User: One lysine stands out on this target: it is the only basic residue in a binding site crowded with glutamates. The target is the epsilon subunit of DNA-directed RNA polymerase from Staphylococcaceae, and the binder is a nanobody.
Target: MAIFKVFFQEVNNKRIIRETTRTRYFEANSESEVRVALKGEDYNIEFVQELSPEHLQYEEANNPDYKVENV
Starting nanobody: QVQLQESGGGLVQPGGSLRLSCAASGDLSSMNLVGWYRQAPGHQRELVAVKRSGGNIKYTESVKGRFTISRDNARKMVYLQMNSLKPEDTAVYYCNAFEVSRVGYPEYPKSYWGQGTQVTVSS

Predicted complex (target, then binder):
């Protein structure tokens, strides 16, 4: 199990409706599991990054909306 | 690269005050986040206070209104003013800073840690 940071934009009918990149965090076994879990969402996924423990600490301290979800 | 060294810890009675200092050996102005963590024996290291480069500050709930974090980039210092100290504040306090590379994806935060300074609050 690892924690992944997902960078995405919201879309509607494949058109970006909010240009600001947003992030969500998931606990999963792989990046592929995360991408599969998000198939039904209206997102343009820009990047998926597995977080090291050091990077996770940064996210917890820096992001007031930090919340880890399960796939 | 940055090296951090804490000072100002010690023994103090409940209700007392201490000011912790953290001297940086390099350029502090490039740090996205500076902060203080603490670790009591048998506990995990916990966040005390962080200050973002944009000025936003976060404190853990148990220290709000008692502790104040500040930074002085010109003097390469980070401070933690601790007032109204309680026995549960007893811990080793660590200075921490994060630098984040802005090269797009992936992100690479790099952390720097001091060696810690002991704060003991007891009657």
């Amino acid at each position: 199990m690892a924690i992944f940071k997902v960078f995405f934009q919201e879309v509607n009918n494949k058109r970006i409706i909010r240009e600001t990149t947003r992030t969500r965090y998931f606990e999963a076994n792989s990046e592929s599991e995360v991408r599969v879990a998000l198939k039904g969402e209206d997102y343009n996924i820009e990047f998926v990054q597995e977080l090291s423990p050091e990077h996770l600490q940064y996210e917890e301290a820096n992001n007031p909306d930090y919340k880890v979800e399960n796939v | 690269q940055v090296q951090l060294q804490e000072s100002g810890g010690g023994l103090v009675q409940p209700g007392g005050s201490l000011r912790l200092s953290c001297a940086a050996s390099g350029d502090l102005s490039s740090m996205n986040l500076v902060g203080w963590y603490r670790q009591a024996p048998g506990h995990q290291r916990e966040l005390v206070a962080v200050k973002r480069s944009g000025g936003n500050i976060k404190y853990t709930e148990s220290v709000k209104g008692r502790f104040t974090i500040s930074r002085d980039n010109a003097r390469k210092m980070v401070y933690l003013q601790m007032n109204s100290l309680k026995p549960e504040d007893t811990a080793v306090y660590y200075c921490n800073a994060f630098e984040v590379s802005r090269v797009g994806y992936p992100e690479y935060p790099k952390s720097y840690w001091g060696q810690g300074t002991q704060v003991t609050v007891s009657s």
What does the nanobody place against that lysine?

Expert: A glutamate, E107 in CDR3, which forms a salt bridge with the target's K5. Around it, Y105 and P106 cover the target's strand residues F7, E46, F47 and Q49, while F98, V100 and P109 lie against its helix, mostly at Y58. In CDR2, R52 and K58 reach N62 and E60. Numbering simply runs along each chain. Nobody has measured binding here: the structures and the effects of every swap are a prediction model's output.

User: Start with two CDR3 swaps together, F98V + P106R. One trims an aromatic ring, the other trades a proline for a charged side chain. What happens?

Expert: The variant outperforms the parent sequence in silico by a wide margin, so both swaps carry forward. The contacts don't explain it. F98 touches the target's Q57 and Y58, and V98 keeps only Y58; P106 touches F47 and Q49, and R106 keeps only F47. R52 also loses its hydrogen bond to N62. Perhaps R106's positive charge suits a glutamate-rich surface, but the pair can't be separated here.

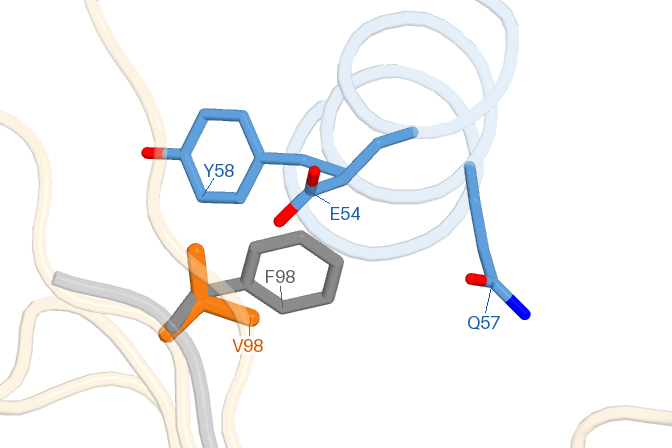
F98V, with the old side chain in gray, the new one in orange and target residues E54, Q57 and Y58 in blue. These views use one predicted model apiece and draw its polar contacts as dashes; the text counts only contacts that most of the models share.

User: Now the residue facing the lysine. E107N keeps a polar side chain of similar size but drops the charge. Does that matter?

Expert: Yes, greatly: E107N is expected to be a far weaker binder. In the parent sequence, E107 pairs with the target's K5, lies against F7, bonds to H55 and makes a backbone hydrogen bond to Q49, despite sitting near the like-charged E59. N107 only grazes this area, and Y105 loses its hydrogen bond to E46. The likely reason is that neutral asparagine can't form a salt bridge with lysine.

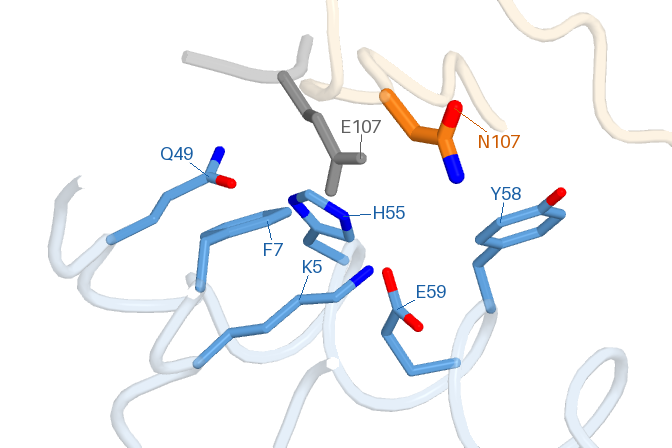
E107N beside target residues K5, F7, Q49, H55, Y58 and E59.

User: What about putting serine at two basic positions, K58S in CDR2 + R106S in CDR3?

Expert: This variant underperforms the parent sequence in silico. The side chain of K58 hydrogen-bonds to the backbone of the target's E60, and S58 holds nothing steadily. S106 still rests against F47, as R106 does, while E107 loses its bond to H55. Losing two positive charges beside an acidic surface may be the cause, though the result can't be split between the swaps.

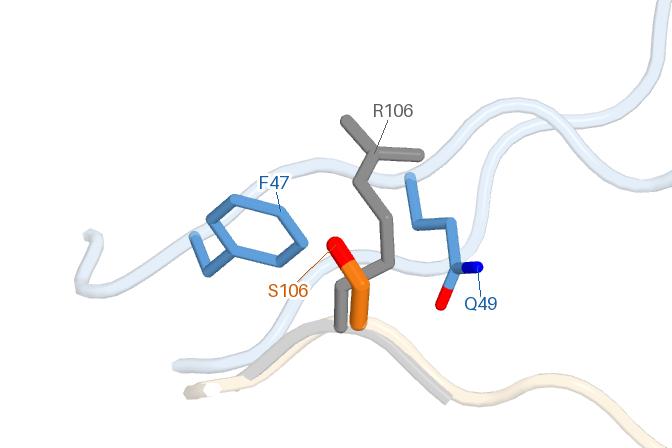
R106S beside target residues F47 and Q49.

User: S111, near the end of CDR3, bonds to the target's E54 through both backbone and side chain. How does S111N fare?

Expert: It is expected to bind about as well as the parent sequence, which stays as it is. N111 gives up both hydrogen bonds and makes only slight contact with E54 and Q57. The contacts don't show why this costs so little.

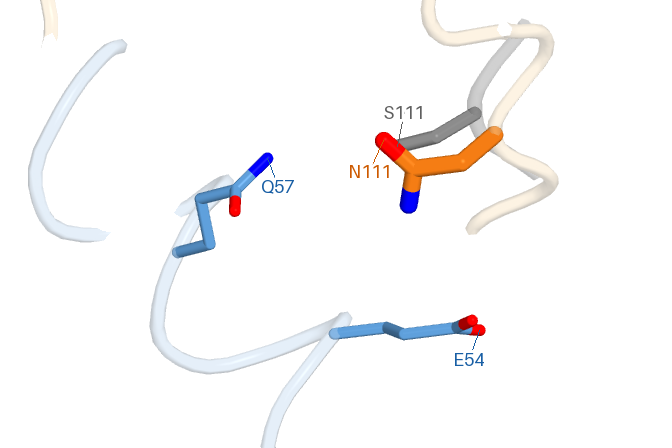
S111N beside target residues E54 and Q57.

User: Next come two large aromatics, V50W in CDR2 + Y105W in CDR3. Is more surface better?

Expert: Not in this pairing, which is expected to be a weaker binder. W50 touches the target's A61, just as V50 does. W105 spreads over F7, T21, E46 and F47, but lacks the hydrogen bond that Y105 makes to E46. L47 also loses A61, and W113 loses Q57. Tryptophan's bulk may disturb these neighbors, but neither swap can be blamed alone.

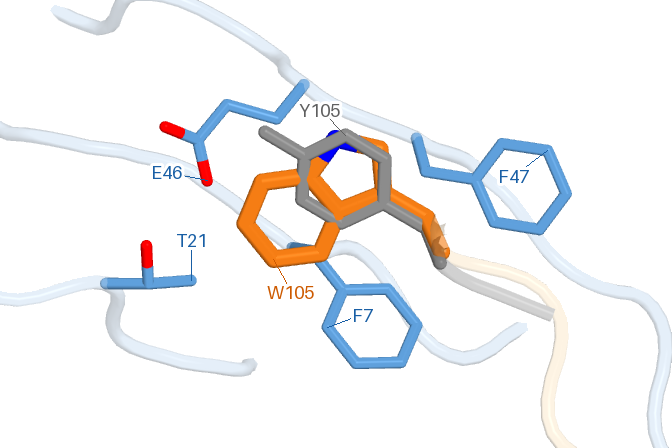
Y105W beside target residues F7, T21, E46 and F47.

User: Suppose CDR2 gets a longer basic side chain and position 105 a plain greasy one: K58R + Y105L?

Expert: The pair underperforms the parent sequence in silico. R58 looks well placed: its side chain bonds to the backbone of the target's E60 and A61, and it touches P64. L105, however, keeps only F47, where Y105 also lies against E46 and bonds to it. Nearby, R52 no longer rests against N62. Leucine can't replace tyrosine's hydrogen bond, which may contribute, but the swaps aren't tested apart.

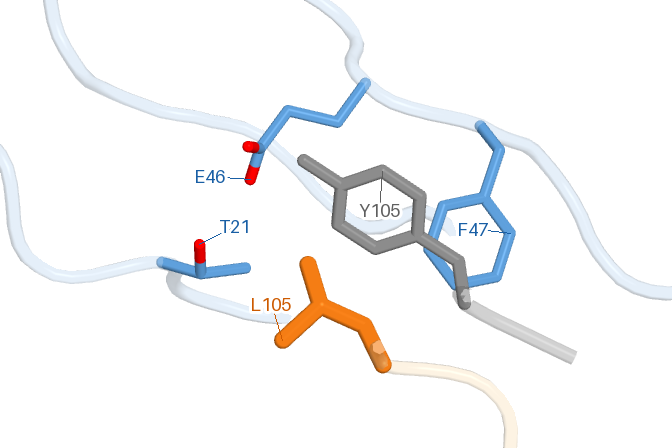
Y105L beside target residues T21, E46 and F47.

User: P109 sits in CDR3 against the target's H55 and Y58. What does P109V do?

Expert: P109V outperforms the parent sequence in silico, and V109 carries forward. It touches the same two residues as the proline. The visible gains are elsewhere: Y37 and N96 each pick up a hydrogen bond to the target's Q57. Those added polar contacts may account for the improvement.

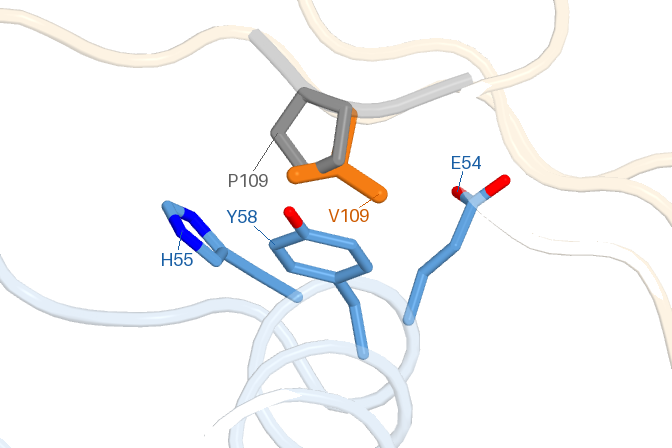
P109V beside target residues E54, H55 and Y58.

User: With V109 in place, position 105 faces a glutamate. Would a positive charge, Y105R, pay off?

Expert: The prediction shows no real change, so Y105 stays. R105 forms a salt bridge with the target's E46, bonds to T21 and still touches F47, but it leaves F7, which Y105 covers. The new charge pairing may simply offset the lost greasy contact.

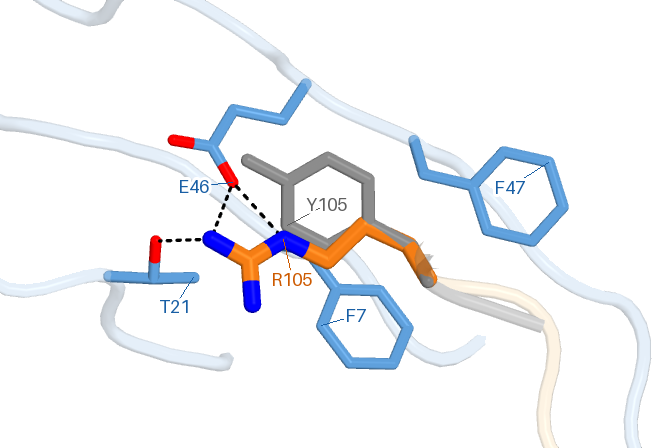
Y105R beside target residues F7, T21, E46 and F47.

User: Consider V50Y + V98E. Both valines lie against the target, V50 on A61 and V98 on Y58.

Expert: This variant is expected to be a much weaker binder. The model no longer places the nanobody with confidence, so there are no new contacts to interpret. An extra negative charge at 98, on a site already rich in glutamates, is a plausible cause, but V50Y is present too and could share the blame.

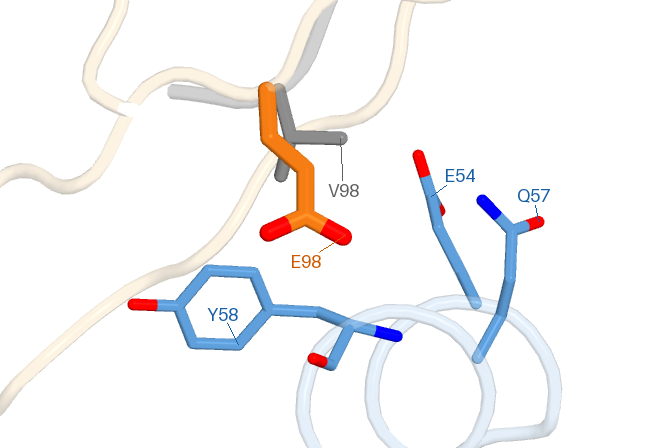
V98E, laid onto the parent's pose, beside target residues E54, Q57 and Y58.

User: Now K58R + Y105L again, but on a parent sequence that carries V109. Same answer as before?

Expert: No, here the pair outperforms the parent sequence in silico, and both swaps carry forward. R58 again bonds to the backbone of the target's E60 and A61 and touches P64. This time L105 keeps all of Y105's neighbors, F7, E46 and F47, losing only the hydrogen bond to E46. The fuller greasy contact may explain the change, which suggests that the pair depends on its surroundings.

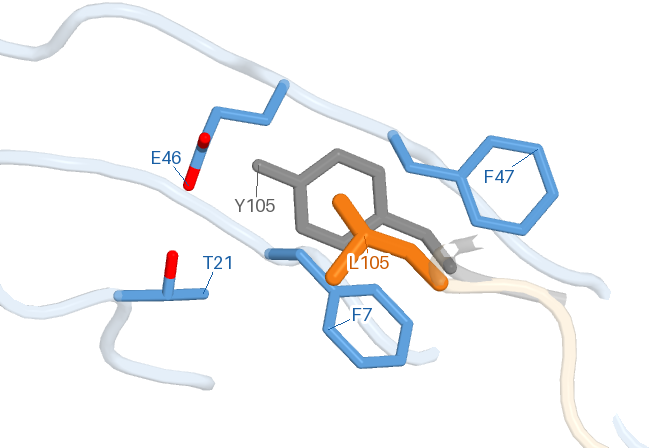
Y105L, on the parent with V109, beside target residues F7, T21, E46 and F47.

User: R102 in CDR3 makes only slight contact with the target's Y58. Is it replaceable, say by R102L?

Expert: Not by leucine: R102L is expected to be a weaker binder. L102 settles against the target's R18, and L105 loses its contact with F7. Removing a positive charge near an acidic surface may also hurt, even where the arginine has no firm partner.

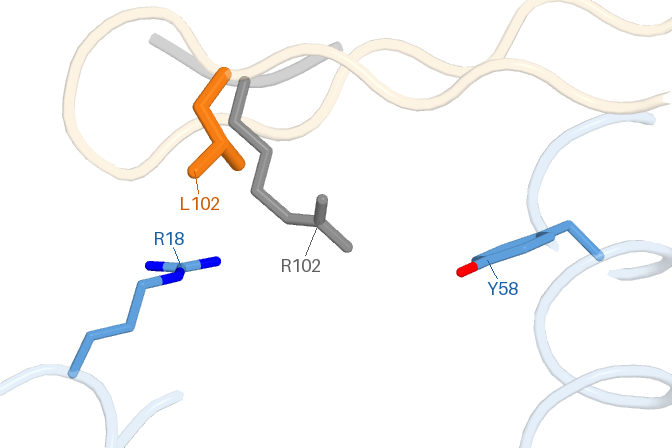
R102L beside target residues R18 and Y58.

User: What about R52Y in CDR2 + L105I in CDR3?

Expert: The combination underperforms the parent sequence in silico. R52 bonds to the target's N62; Y52 instead bonds to the backbone of A61 and rests against N62. I105 keeps F7 and F47 but not E46, which L105 also covers, and V109 loses E54. Isoleucine's different shape may fit less well, but the two swaps can't be told apart.

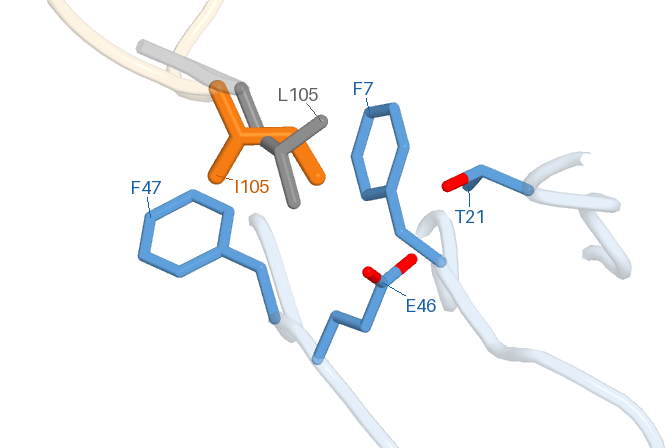
L105I beside target residues F7, T21, E46 and F47.

User: S111G strips that position of its side chain altogether. Does it matter?

Expert: Hardly: S111G is predicted to be on a par with the parent sequence, where S111 remains. The side chain's bond to the target's Q57 and its contact with E54 disappear, while the backbone hydrogen bond to E54 survives. Serine's side chain seems to add little.

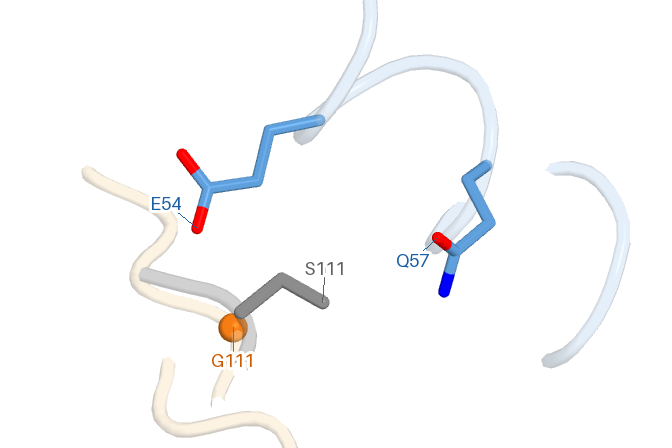
S111G beside target residues E54 and Q57.

User: E107D + V109P keeps the negative charge on a shorter side chain and restores the proline. Is charge alone enough at 107?

Expert: The variant is expected to be a far weaker binder. D107 loses the target's K5, F7, Q49 and H55, bonding to Y58 instead and staying near E59. P109 keeps H55 and Y58 but not E54. Aspartate is probably too short to hold the lysine, though the proline may also contribute.

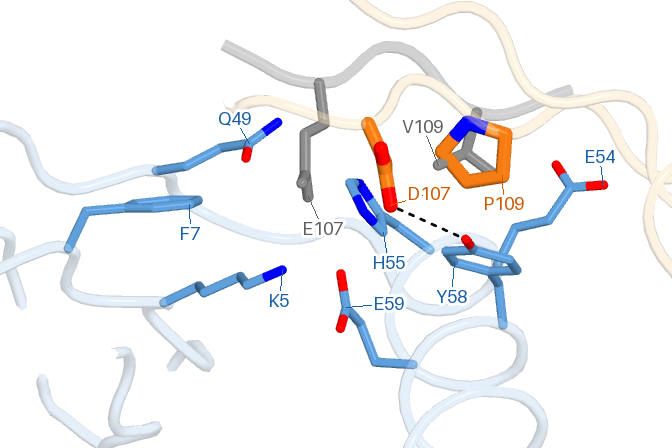
E107D and V109P beside target residues K5, F7, Q49, E54, H55, Y58 and E59.

User: And R106P alone, which returns position 106 to its starting residue?

Expert: It underperforms the parent sequence in silico by a wide margin. P106 actually touches more, F47 and Q49 against R106's F47 alone, though L105 loses E46. Direct contacts therefore don't account for the drop; the lost positive charge might.

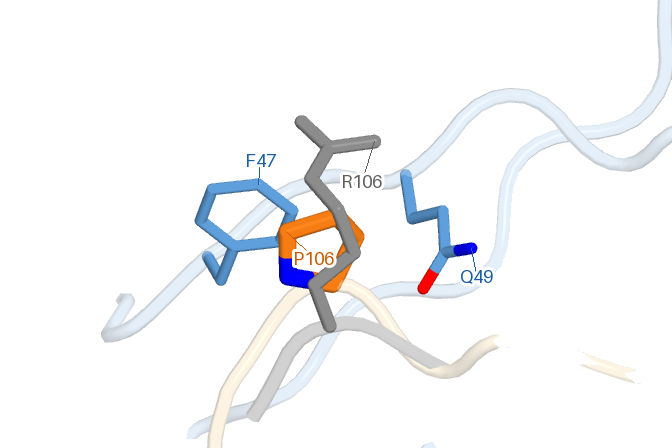
R106P beside target residues F47 and Q49.

User: Does R58K + Y108E keep enough of the CDR2 grip?

Expert: It appears not: this variant is expected to be a weaker binder. K58 still bonds to the backbone of the target's E60 but loses A61 and P64, as a shorter side chain might. Neither Y108 nor E108 has a steady contact. R52 loses N62 and L105 loses F7, and the swaps' shares remain unknown.

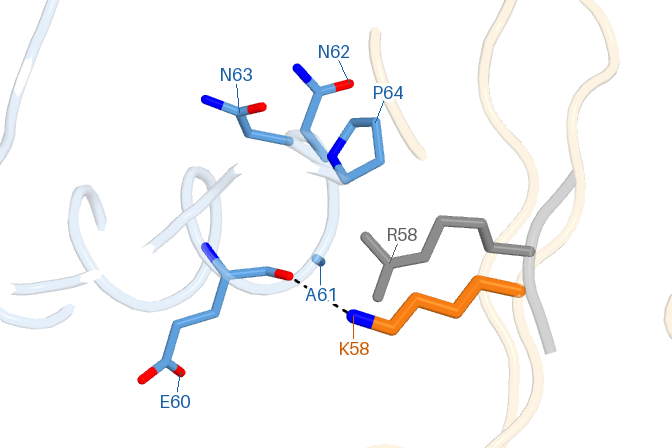
R58K beside target residues E60, A61, N62, N63 and P64.

User: Then R58K + V109P, which undoes two earlier changes at once?

Expert: That is expected to be a much weaker binder. K58 again keeps only E60, and P109 loses the target's E54. L33 also drops A61, L105 drops E46 and E107 drops F7. Less reach at 58 and less contact at 109 may both matter, but their effects aren't separated.

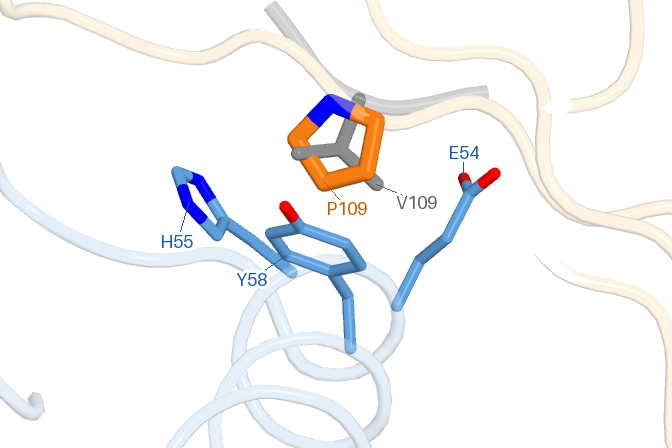
V109P beside target residues E54, H55 and Y58.

User: So which sequence comes out best overall?

Expert: The parent sequence left standing, with K58R, F98V, Y105L, P106R and P109V relative to the start. It is expected to be a far stronger binder than the starting nanobody, and its modelled interface is confident.
Best design: QVQLQESGGGLVQPGGSLRLSCAASGDLSSMNLVGWYRQAPGHQRELVAVKRSGGNIRYTESVKGRFTISRDNARKMVYLQMNSLKPEDTAVYYCNAVEVSRVGLREYVKSYWGQGTQVTVSS

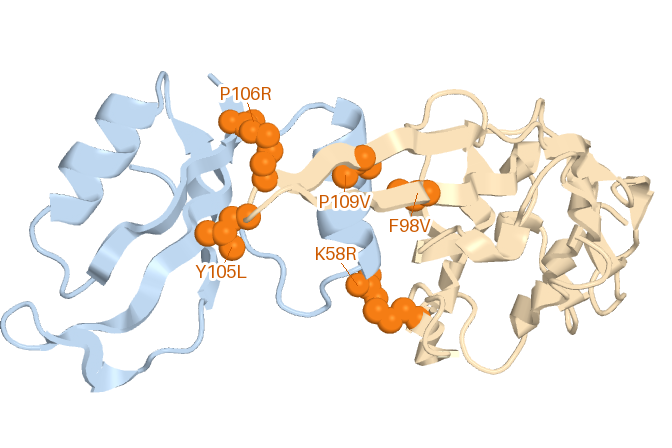
The whole final complex, with the target in pale blue, the nanobody in pale orange and the side chains that differ from the start as orange spheres.

User: What does this target want from a binder, then?

Expert: The predictions favor a glutamate at 107 above all, with both the charge and the length to hold the target's K5. Asparagine alone fails badly there, and so does aspartate when paired with V109P. They also favor arginine at 106 and 102, where the positive charge may suit the acidic surface.

Against the target's helix, valine is favored over proline at 109. A small greasy residue serves at 98, where a glutamate is best avoided, though that swap was only modelled alongside V50Y. Valine at 50 looks safer than tryptophan or tyrosine, again only from paired swaps.

At 105, leucine works over F7, E46 and F47 once V109 is present. Arginine merely matches tyrosine there, and tryptophan and isoleucine appear only in weaker pairs. At 58, a long basic side chain that reaches the backbone of E60 and A61 looks best, with arginine tentatively ahead of lysine. R52 is worth keeping for N62, on similarly shared evidence. Position 111 is forgiving: serine, asparagine and glycine are predicted to perform alike.

The main things to avoid are losing the charge at 107, and proline at 106 or 109.